Designing a minibinder against PilT

The target is the twitching motility protein PilT from Clostridia.

Target sequence: MIQAIVGRKGSGKTKRLLDMANEALKVEHGHIVFVDDDKRYMYDLRHEIRFVDASEYMPKEHRSPDALVALLGGMLAADYDITLICVDAFHRLANADWENMASLFERLDALGSTHNCTFLLSISADSSELPDFILQYAV

Starting binder: MFDEAEARALAEEIEQARRRYPGNRDFDRLERRFERFASSPDPNNRLVRLFAVALRVLEREAEAQ

Modelled complex:
Amino acid sequence: MIQAIVGRKGSGKTKRLLDMANEALKVEHGHIVFVDDDKRYMYDLRHEIRFVDASEYMPKEHRSPDALVALLGGMLAADYDITLICVDAFHRLANADWENMASLFERLDALGSTHNCTFLLSISADSSELPDFILQYAV
Amino acid sequence: MFDEAEARALAEEIEQARRRYPGNRDFDRLERRFERFASSPDPNNRLVRLFAVALRVLEREAEAQ
């Protein structure tokens, strides 16, 4: 399953994502991974949550939907116990237009179904200008 | 195994939050998303509990305002 936190830049999406990750420890029986493009928020997470700095594996010049799917798929292949992956900076890591974003969501939904994992994503956009497909994932 | 009673209880909690914070559109959005999930072909209780996580975070934010 995919859940998305949507809002304009600076609207508090990262804080809400961090809060949801930390709160999810109370209900998730598997491992929780938090993915971001820098280490600024690492110390806001409970120590049980694995932090991954995607910039170490996805340089800005090589960011794409394919690279992001490969990174997340590799994590799931290496650890069967991951049940939740939180992705901050999702738009920056995906580096995709809205058409490619829709395809990326379908690919992640399939990946998560295969591995029994939920993706919780932060997405920078004005909620009044969102493509309709995003609304089915928005929280 | 999907527990419909757990899902109904969460739906009631979301509705109560909407009434408690009537100007907060986050609860309206959460309600619509949860209703769509609960009517989907393959709902499950782990995901119900993640929706409950979202509710708790939103309530905390609304209380702090």
């Amino acid at each position: 399953m995919i859940q998305a936190i949507v809002g304009r830049k600076g609207s508090g999406k990262t804080k809400r994502l961090l809060d949801m990750a930390n709160e999810a420890l109370k209900v998730e029986h598997g491992h929780i991974v938090f993915v971001d493009d820098d280490k600024r928020y690492m110390y806001d997470l409970r120590h049980e949550i694995r932090f991954v700095d995607a910039s170490e594996y996805m340089p800005k010049e090589h960011r794409s939907p394919d690279a992001l799917v490969a990174l997340l798929g590799g994590m799931l292949a290496a650890d069967y116990d991951i049940t939740l992956i939180c992705v901050d900076a999702f738009h920056r890591l995906a580096n995709a237009d809205w058409e490619n974003m829709a395809s990326l969501f379908e690919r992640l939904d399939a990946l998560g179904s295969t591995h029994n994992c939920t993706f919780l994503l932060s997405i920078s956009a004005d909620s009044s200008e969102l493509p309709d497909f995003i609304l089915q994932y928005a929280v | 195994m999907f527990d419909e009673a757990e899902a109904r209880a969460l739906a009631e909690e979301i509705e109560q939050a909407r009434r408690r914070y009537p100007g907060n559109r986050d609860f309206d959005r959460l309600e619509r998303r949860f209703e769509r999930f609960a009517s989907s072909p393959d709902p499950n209780n782990r995901l119900v509990r993640l929706f409950a996580v979202a509710l708790r975070v939103l309530e905390r934010e609304a209380e702090a305002q």

All structures and effects here are computed rather than measured, with each outcome resting on how a structure prediction model scores the interface.

1. Problem: The starting binder is the first incumbent, or best design so far. Its F37 (helix 2), L47 and F51 (helix 3) all touch target M1. What does F37W+L47W+F51L do? Solution: Predicted binding is about the same, so the incumbent stays. W47 reaches target M1 and Q3, perhaps compensating for W37 and L51, which make little contact.

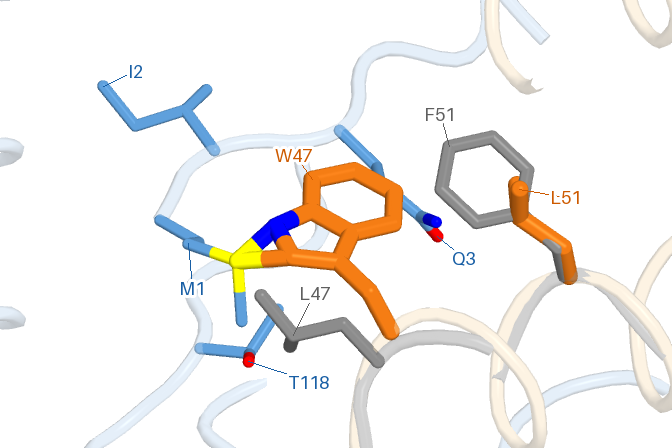
L47W+F51L near target M1, Q3 and T118, with old side chains gray, new ones orange and target residues blue. Each close-up shows one of several predicted models, with close polar atoms joined by dashes; a bond that most other predictions lack is treated as absent in the text.

2. Problem: Binder D26 (helix 2) and E61 (helix 3) form salt bridges with target R16, and binder L58 (helix 3) rests against it. How does D26T+L58F+E61D fare? Solution: It is far inferior by the score. The model cannot place it reliably. Removing one acid, shortening another and adding a ring may together spoil the fit around R16.

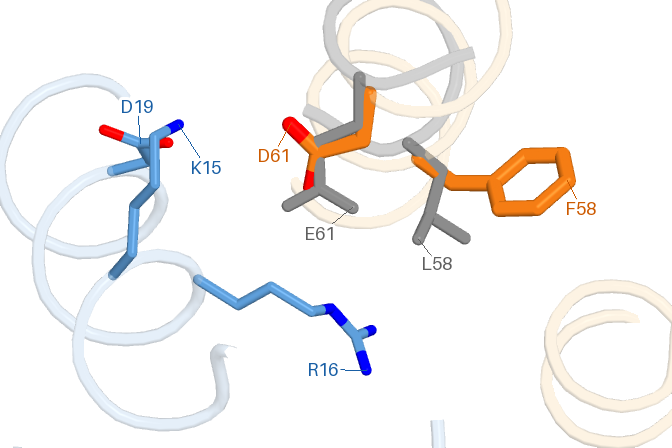
L58F+E61D near target K15, R16 and D19.

3. Problem: Binder F37 touches target M1, while R60 and E61 on helix 3 pair with target E23 and R16, respectively. What follows from F37W+R60K+E61K? Solution: The set is predicted to impair binding. K60 keeps the E23 bridge and W37 grazes target Q3, but K61 has no steady partner and binder D26 also loses R16. Leaving that arginine without either acid is a plausible cause.

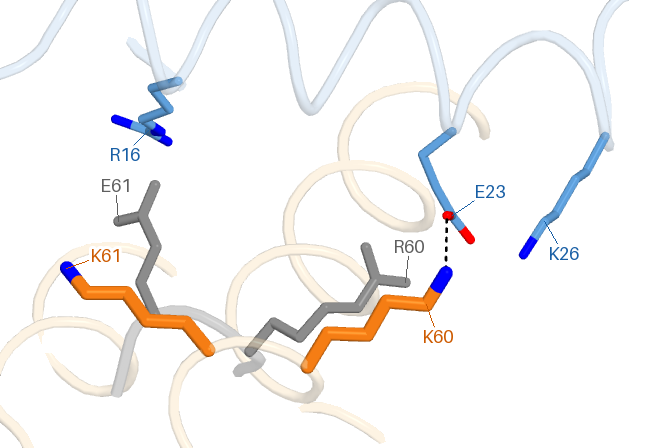
R60K+E61K near target R16, E23 and K26.

4. Problem: Binder R36 (helix 2) lies against target Q136, while L58 and E61 engage target R16. What about R36K+L58N+E61N? Solution: By the score it is roughly level, and the incumbent remains. K36 hydrogen-bonds to Q136, N58 hydrogen-bonds to R16, and N61 leans on R16. Neutral polar contacts can apparently stand in for one salt bridge here.

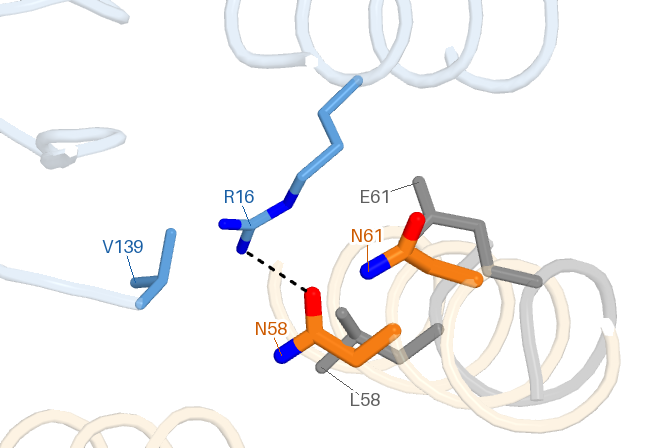
L58N+E61N near target R16 and V139.

5. Problem: Binder R60 forms a salt bridge with target E23 but sits near the target's positive K26. What does R60L do? Solution: By the model, this design is far less likely to bind. L60 finds no lasting contact, which suggests that pairing with E23 is worth much more than avoiding K26.

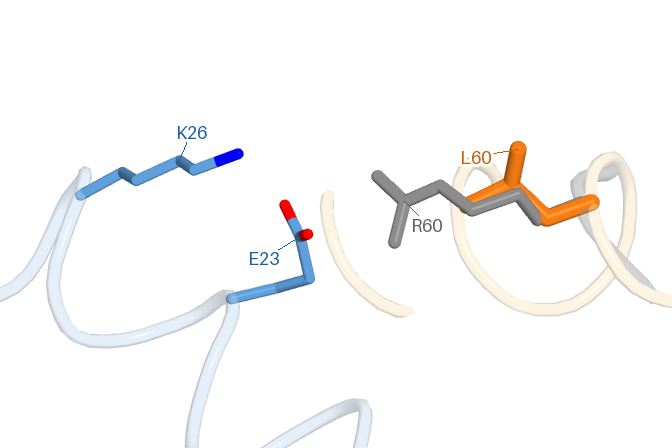
R60L near target E23 and K26.

6. Problem: Binder F51 touches target M1, and L58 and E61 meet target R16. How does F51W+L58R+E61D compare? Solution: It is predicted to impair binding greatly. No dependable arrangement emerges. Adding a positive charge beside R16 while shortening its acidic partner may be responsible, although the bulky W51 could contribute.

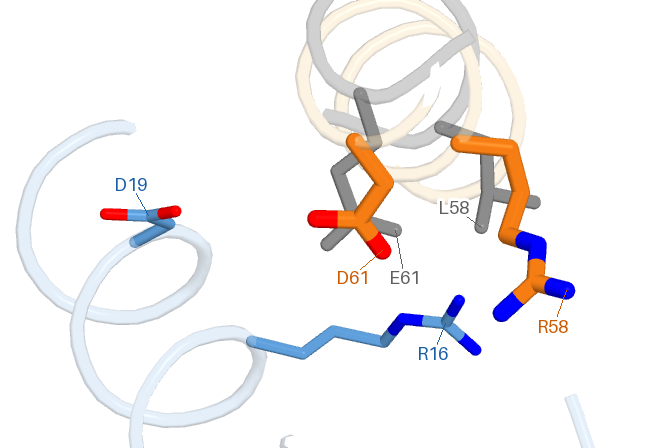
L58R+E61D laid onto the incumbent's pose, near target R16 and D19.

7. Problem: Binder R49 (helix 3) rests on target V27. What is the effect of R49Y? Solution: The design is far inferior by the score. Its position on the target becomes uncertain. A rigid, neutral ring replaces a flexible, charged chain, but the V27 contact alone does not explain so large an effect.

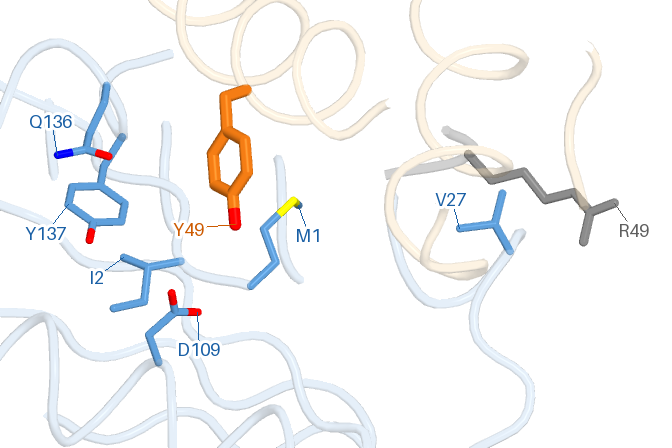
R49Y laid onto the incumbent's pose, with target residues including M1, V27 and Q136.

8. Problem: Binder D42 lies in a loop and has no steady target contact. What does D42R do? Solution: It is predicted to improve binding, and this design becomes the incumbent. R42 has no steady contact either. Elsewhere, binder L30 and R33 gain target V139, while R33 leaves target I2 and Q136. The effect may be indirect, through overall charge or loop shape.

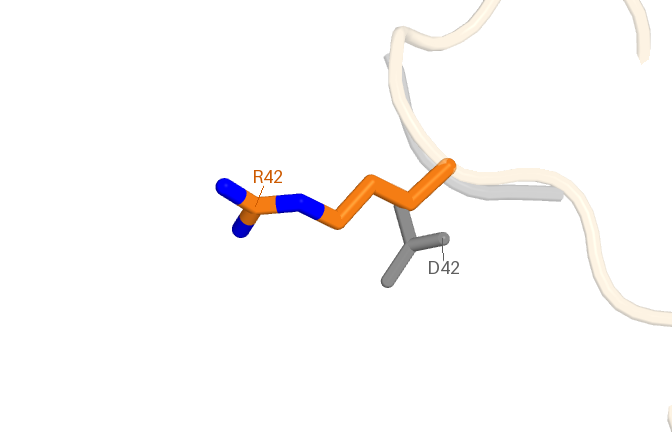
D42R with the old binder laid onto the new pose and no target residue close enough to draw.

9. Problem: Binder D26 and L58 engage target R16, and A54 (helix 3) sits against target M20. How does D26N+A54N+L58F fare? Solution: Binding is far less likely, by the model. No reliable complex is found. Possible causes include the lost negative charge, a larger polar group against hydrophobic M20, and crowding by F58.

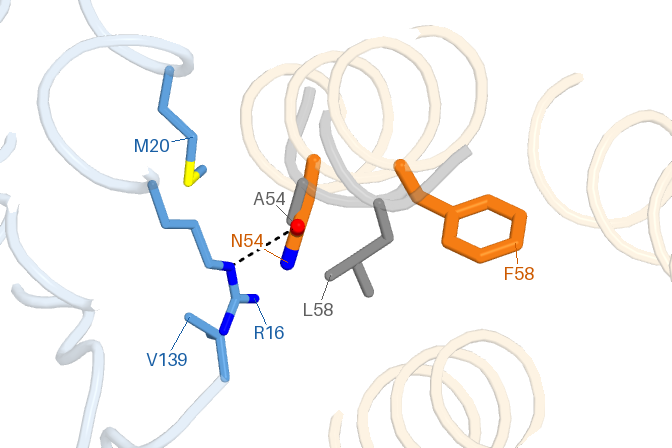
A54N+L58F near target R16, M20 and V139.

10. Problem: Binder R33 (helix 2) contacts target A138 and V139. On helix 3, L47 touches target M1 and Q3, and L50 touches target Q3 and T118. What about R33N+L47V+L50I? Solution: Superior by the score, this design becomes the incumbent. All three positions keep their partners, including the hydrogen bond to the V139 backbone. Binder R29 now bonds to that backbone too, though it nears the target's like-charged R16, and binder V57 gains target E23. Shorter or beta-branched side chains may seat the helices more snugly, but no single change can be credited.

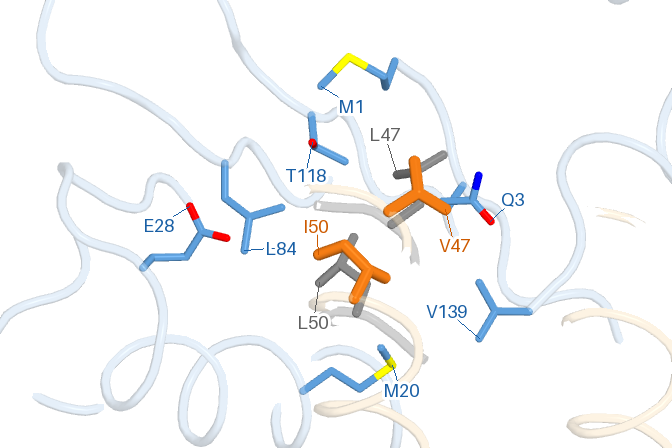
L47V+L50I with target residues including M1, Q3 and T118.

11. Problem: Binder L30 (helix 2) lies against target V139. What does L30K do? Solution: Predicted binding hardly moves, and the change is not kept. K30 retains the contact and hydrogen-bonds to the V139 backbone, but binder R29 loses its bond there, so one donor probably just replaces another.

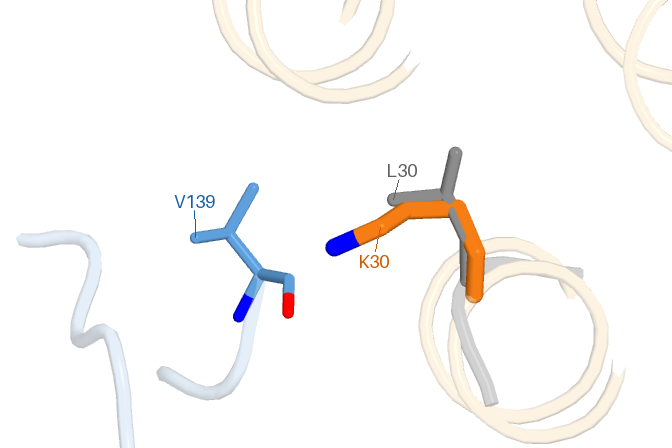
L30K near target V139.

12. Problem: Binder R29 (helix 2) bonds to the backbone of target V139, V53 (helix 3) touches target M20, E23 and A24, and L58 meets target R16. How does R29W+V53I+L58R compare? Solution: It scores about level with the incumbent, which stays. W29 only brushes the target, I53 adds target V27, and R58 bonds to the V139 backbone beside R16. R58 seems to inherit both the hydrogen bond and the charge repulsion of R29.

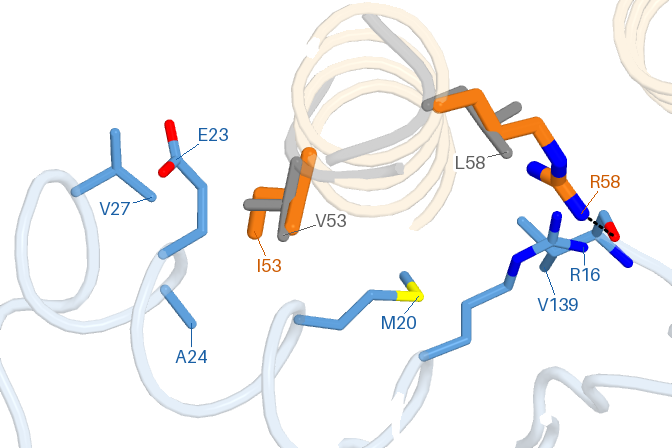
V53I+L58R with target residues including R16, M20, V27 and V139.

13. Problem: Binder L30 touches target V139, I50 meets target Q3 and T118, and V57 (helix 3) covers target D19, M20 and E23. What follows from L30K+I50L+V57A? Solution: The set is predicted to impair binding. A57 keeps only D19, and L50 trades T118 for target M20 and L120. K30 again bonds to V139, while binder L58 loses target R16 and binder R60 gains a bridge to D19. Since L30K alone is neutral, altered packing at 50 or 57 is the likelier cause.

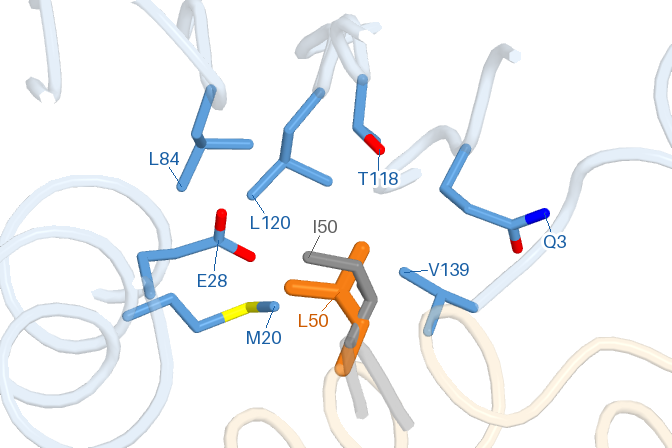
I50L with target residues including Q3, M20, T118 and L120.

14. Problem: Binder R46 (helix 3) touches target M1, pairs with target E28 and bonds to the target backbone at T83 and N116. What does R46E do? Solution: By the model, binding is about equally likely, and the incumbent stays. E46 keeps M1, loses the polar bonds and sits near the like charge of E28. The contacts do not explain this tolerance.

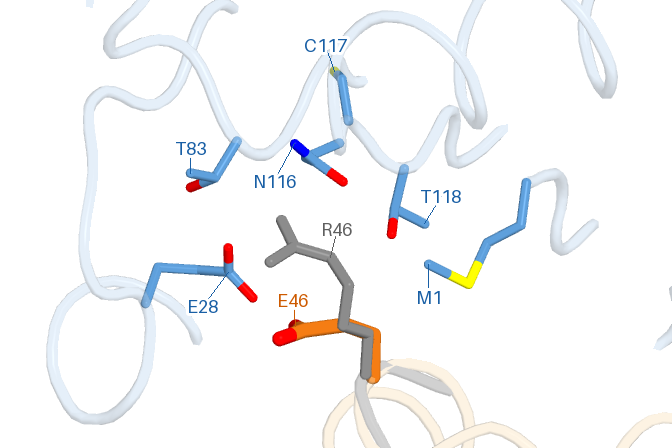
R46E with target residues including M1, E28, T83 and N116.

15. Problem: Binder D26 and R60 pair with target R16 and E23, and V57 covers target D19, M20 and E23. How does D26Y+V57M+R60K fare? Solution: By the score, it is far inferior. The model settles on no trustworthy placement. Lysine at 60 keeps its bridge in design 3, so the lost acid at 26 or extra bulk at 57 may matter more.

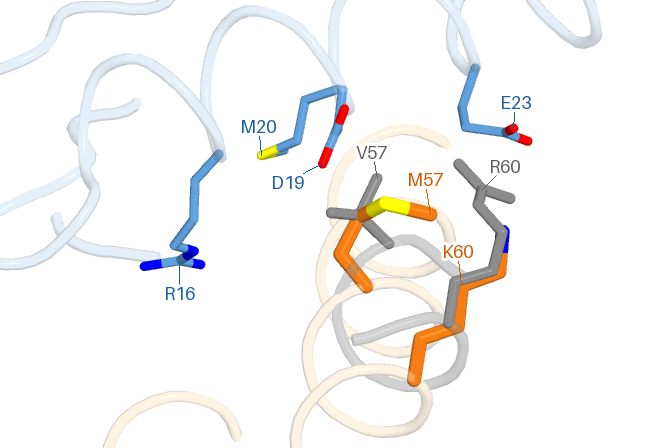
V57M+R60K near target R16, D19, M20 and E23.

16. Problem: Binder A5 (helix 1) makes no lasting target contact. What does A5G do? Solution: Predicted binding is essentially unchanged, and alanine stays. Glycine can loosen a helix, but G5 also lies off the interface, which probably accounts for the result.

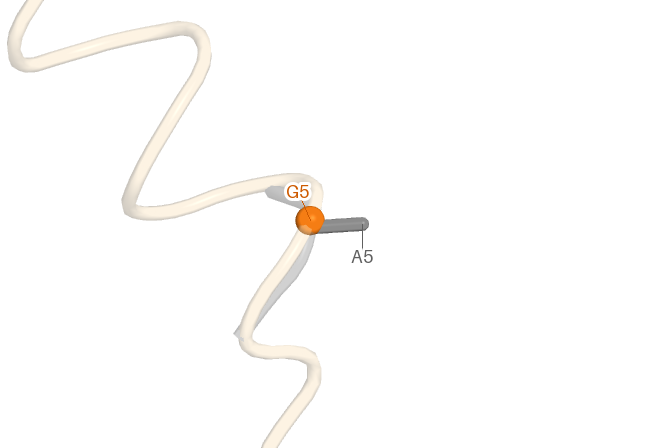
A5G, with no target residue close enough to draw.

17. Problem: In the incumbent, F51 rests on target V139. What is the effect of F51H? Solution: The two designs are comparable by the score, so the incumbent stands. H51 keeps the contact, and binder R49 gains target V27 and a salt bridge with target E28. A smaller, more polar ring appears sufficient here.

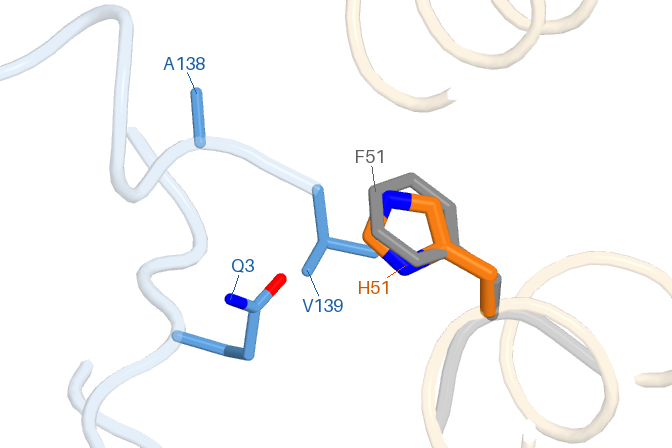
F51H near target Q3, A138 and V139.

The best overall is design 10, which carries R33N+D42R+L47V+L50I and is far superior to the start by the score.

Final binder: MFDEAEARALAEEIEQARRRYPGNRDFDRLERNFERFASSPRPNNRVVRIFAVALRVLEREAEAQ

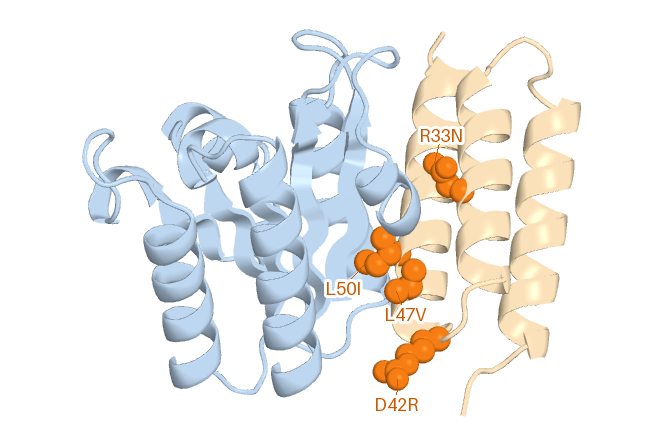
The final complex, with the target pale blue, the binder pale orange and the side chains of R33N+D42R+L47V+L50I as orange spheres.

The predictions favor a binder whose helix 3 presents compact hydrophobic side chains: V47 and I50 against the target strands at M1, Q3 and T118, and V53, A54 and V57 against the target helix around M20. Charged partners border this patch, with binder R60 facing target E23, and binder D26 and E61 facing target R16. Helix 2 holds target V139 through packing and backbone hydrogen bonds from side chains such as N33. Arginine is favored over aspartate at binder position 42, despite having no steady contact.

The clearest changes to avoid, by the model, are R60L and R49Y, each very costly alone. Every design that replaces binder D26 or V57, or carries A54N, L58F, E61D or E61K, is also inferior by the score, although these are tested only in combinations. Binder positions 5, 30, 46 and 51 each tolerate the single change tried there, without a predicted gain.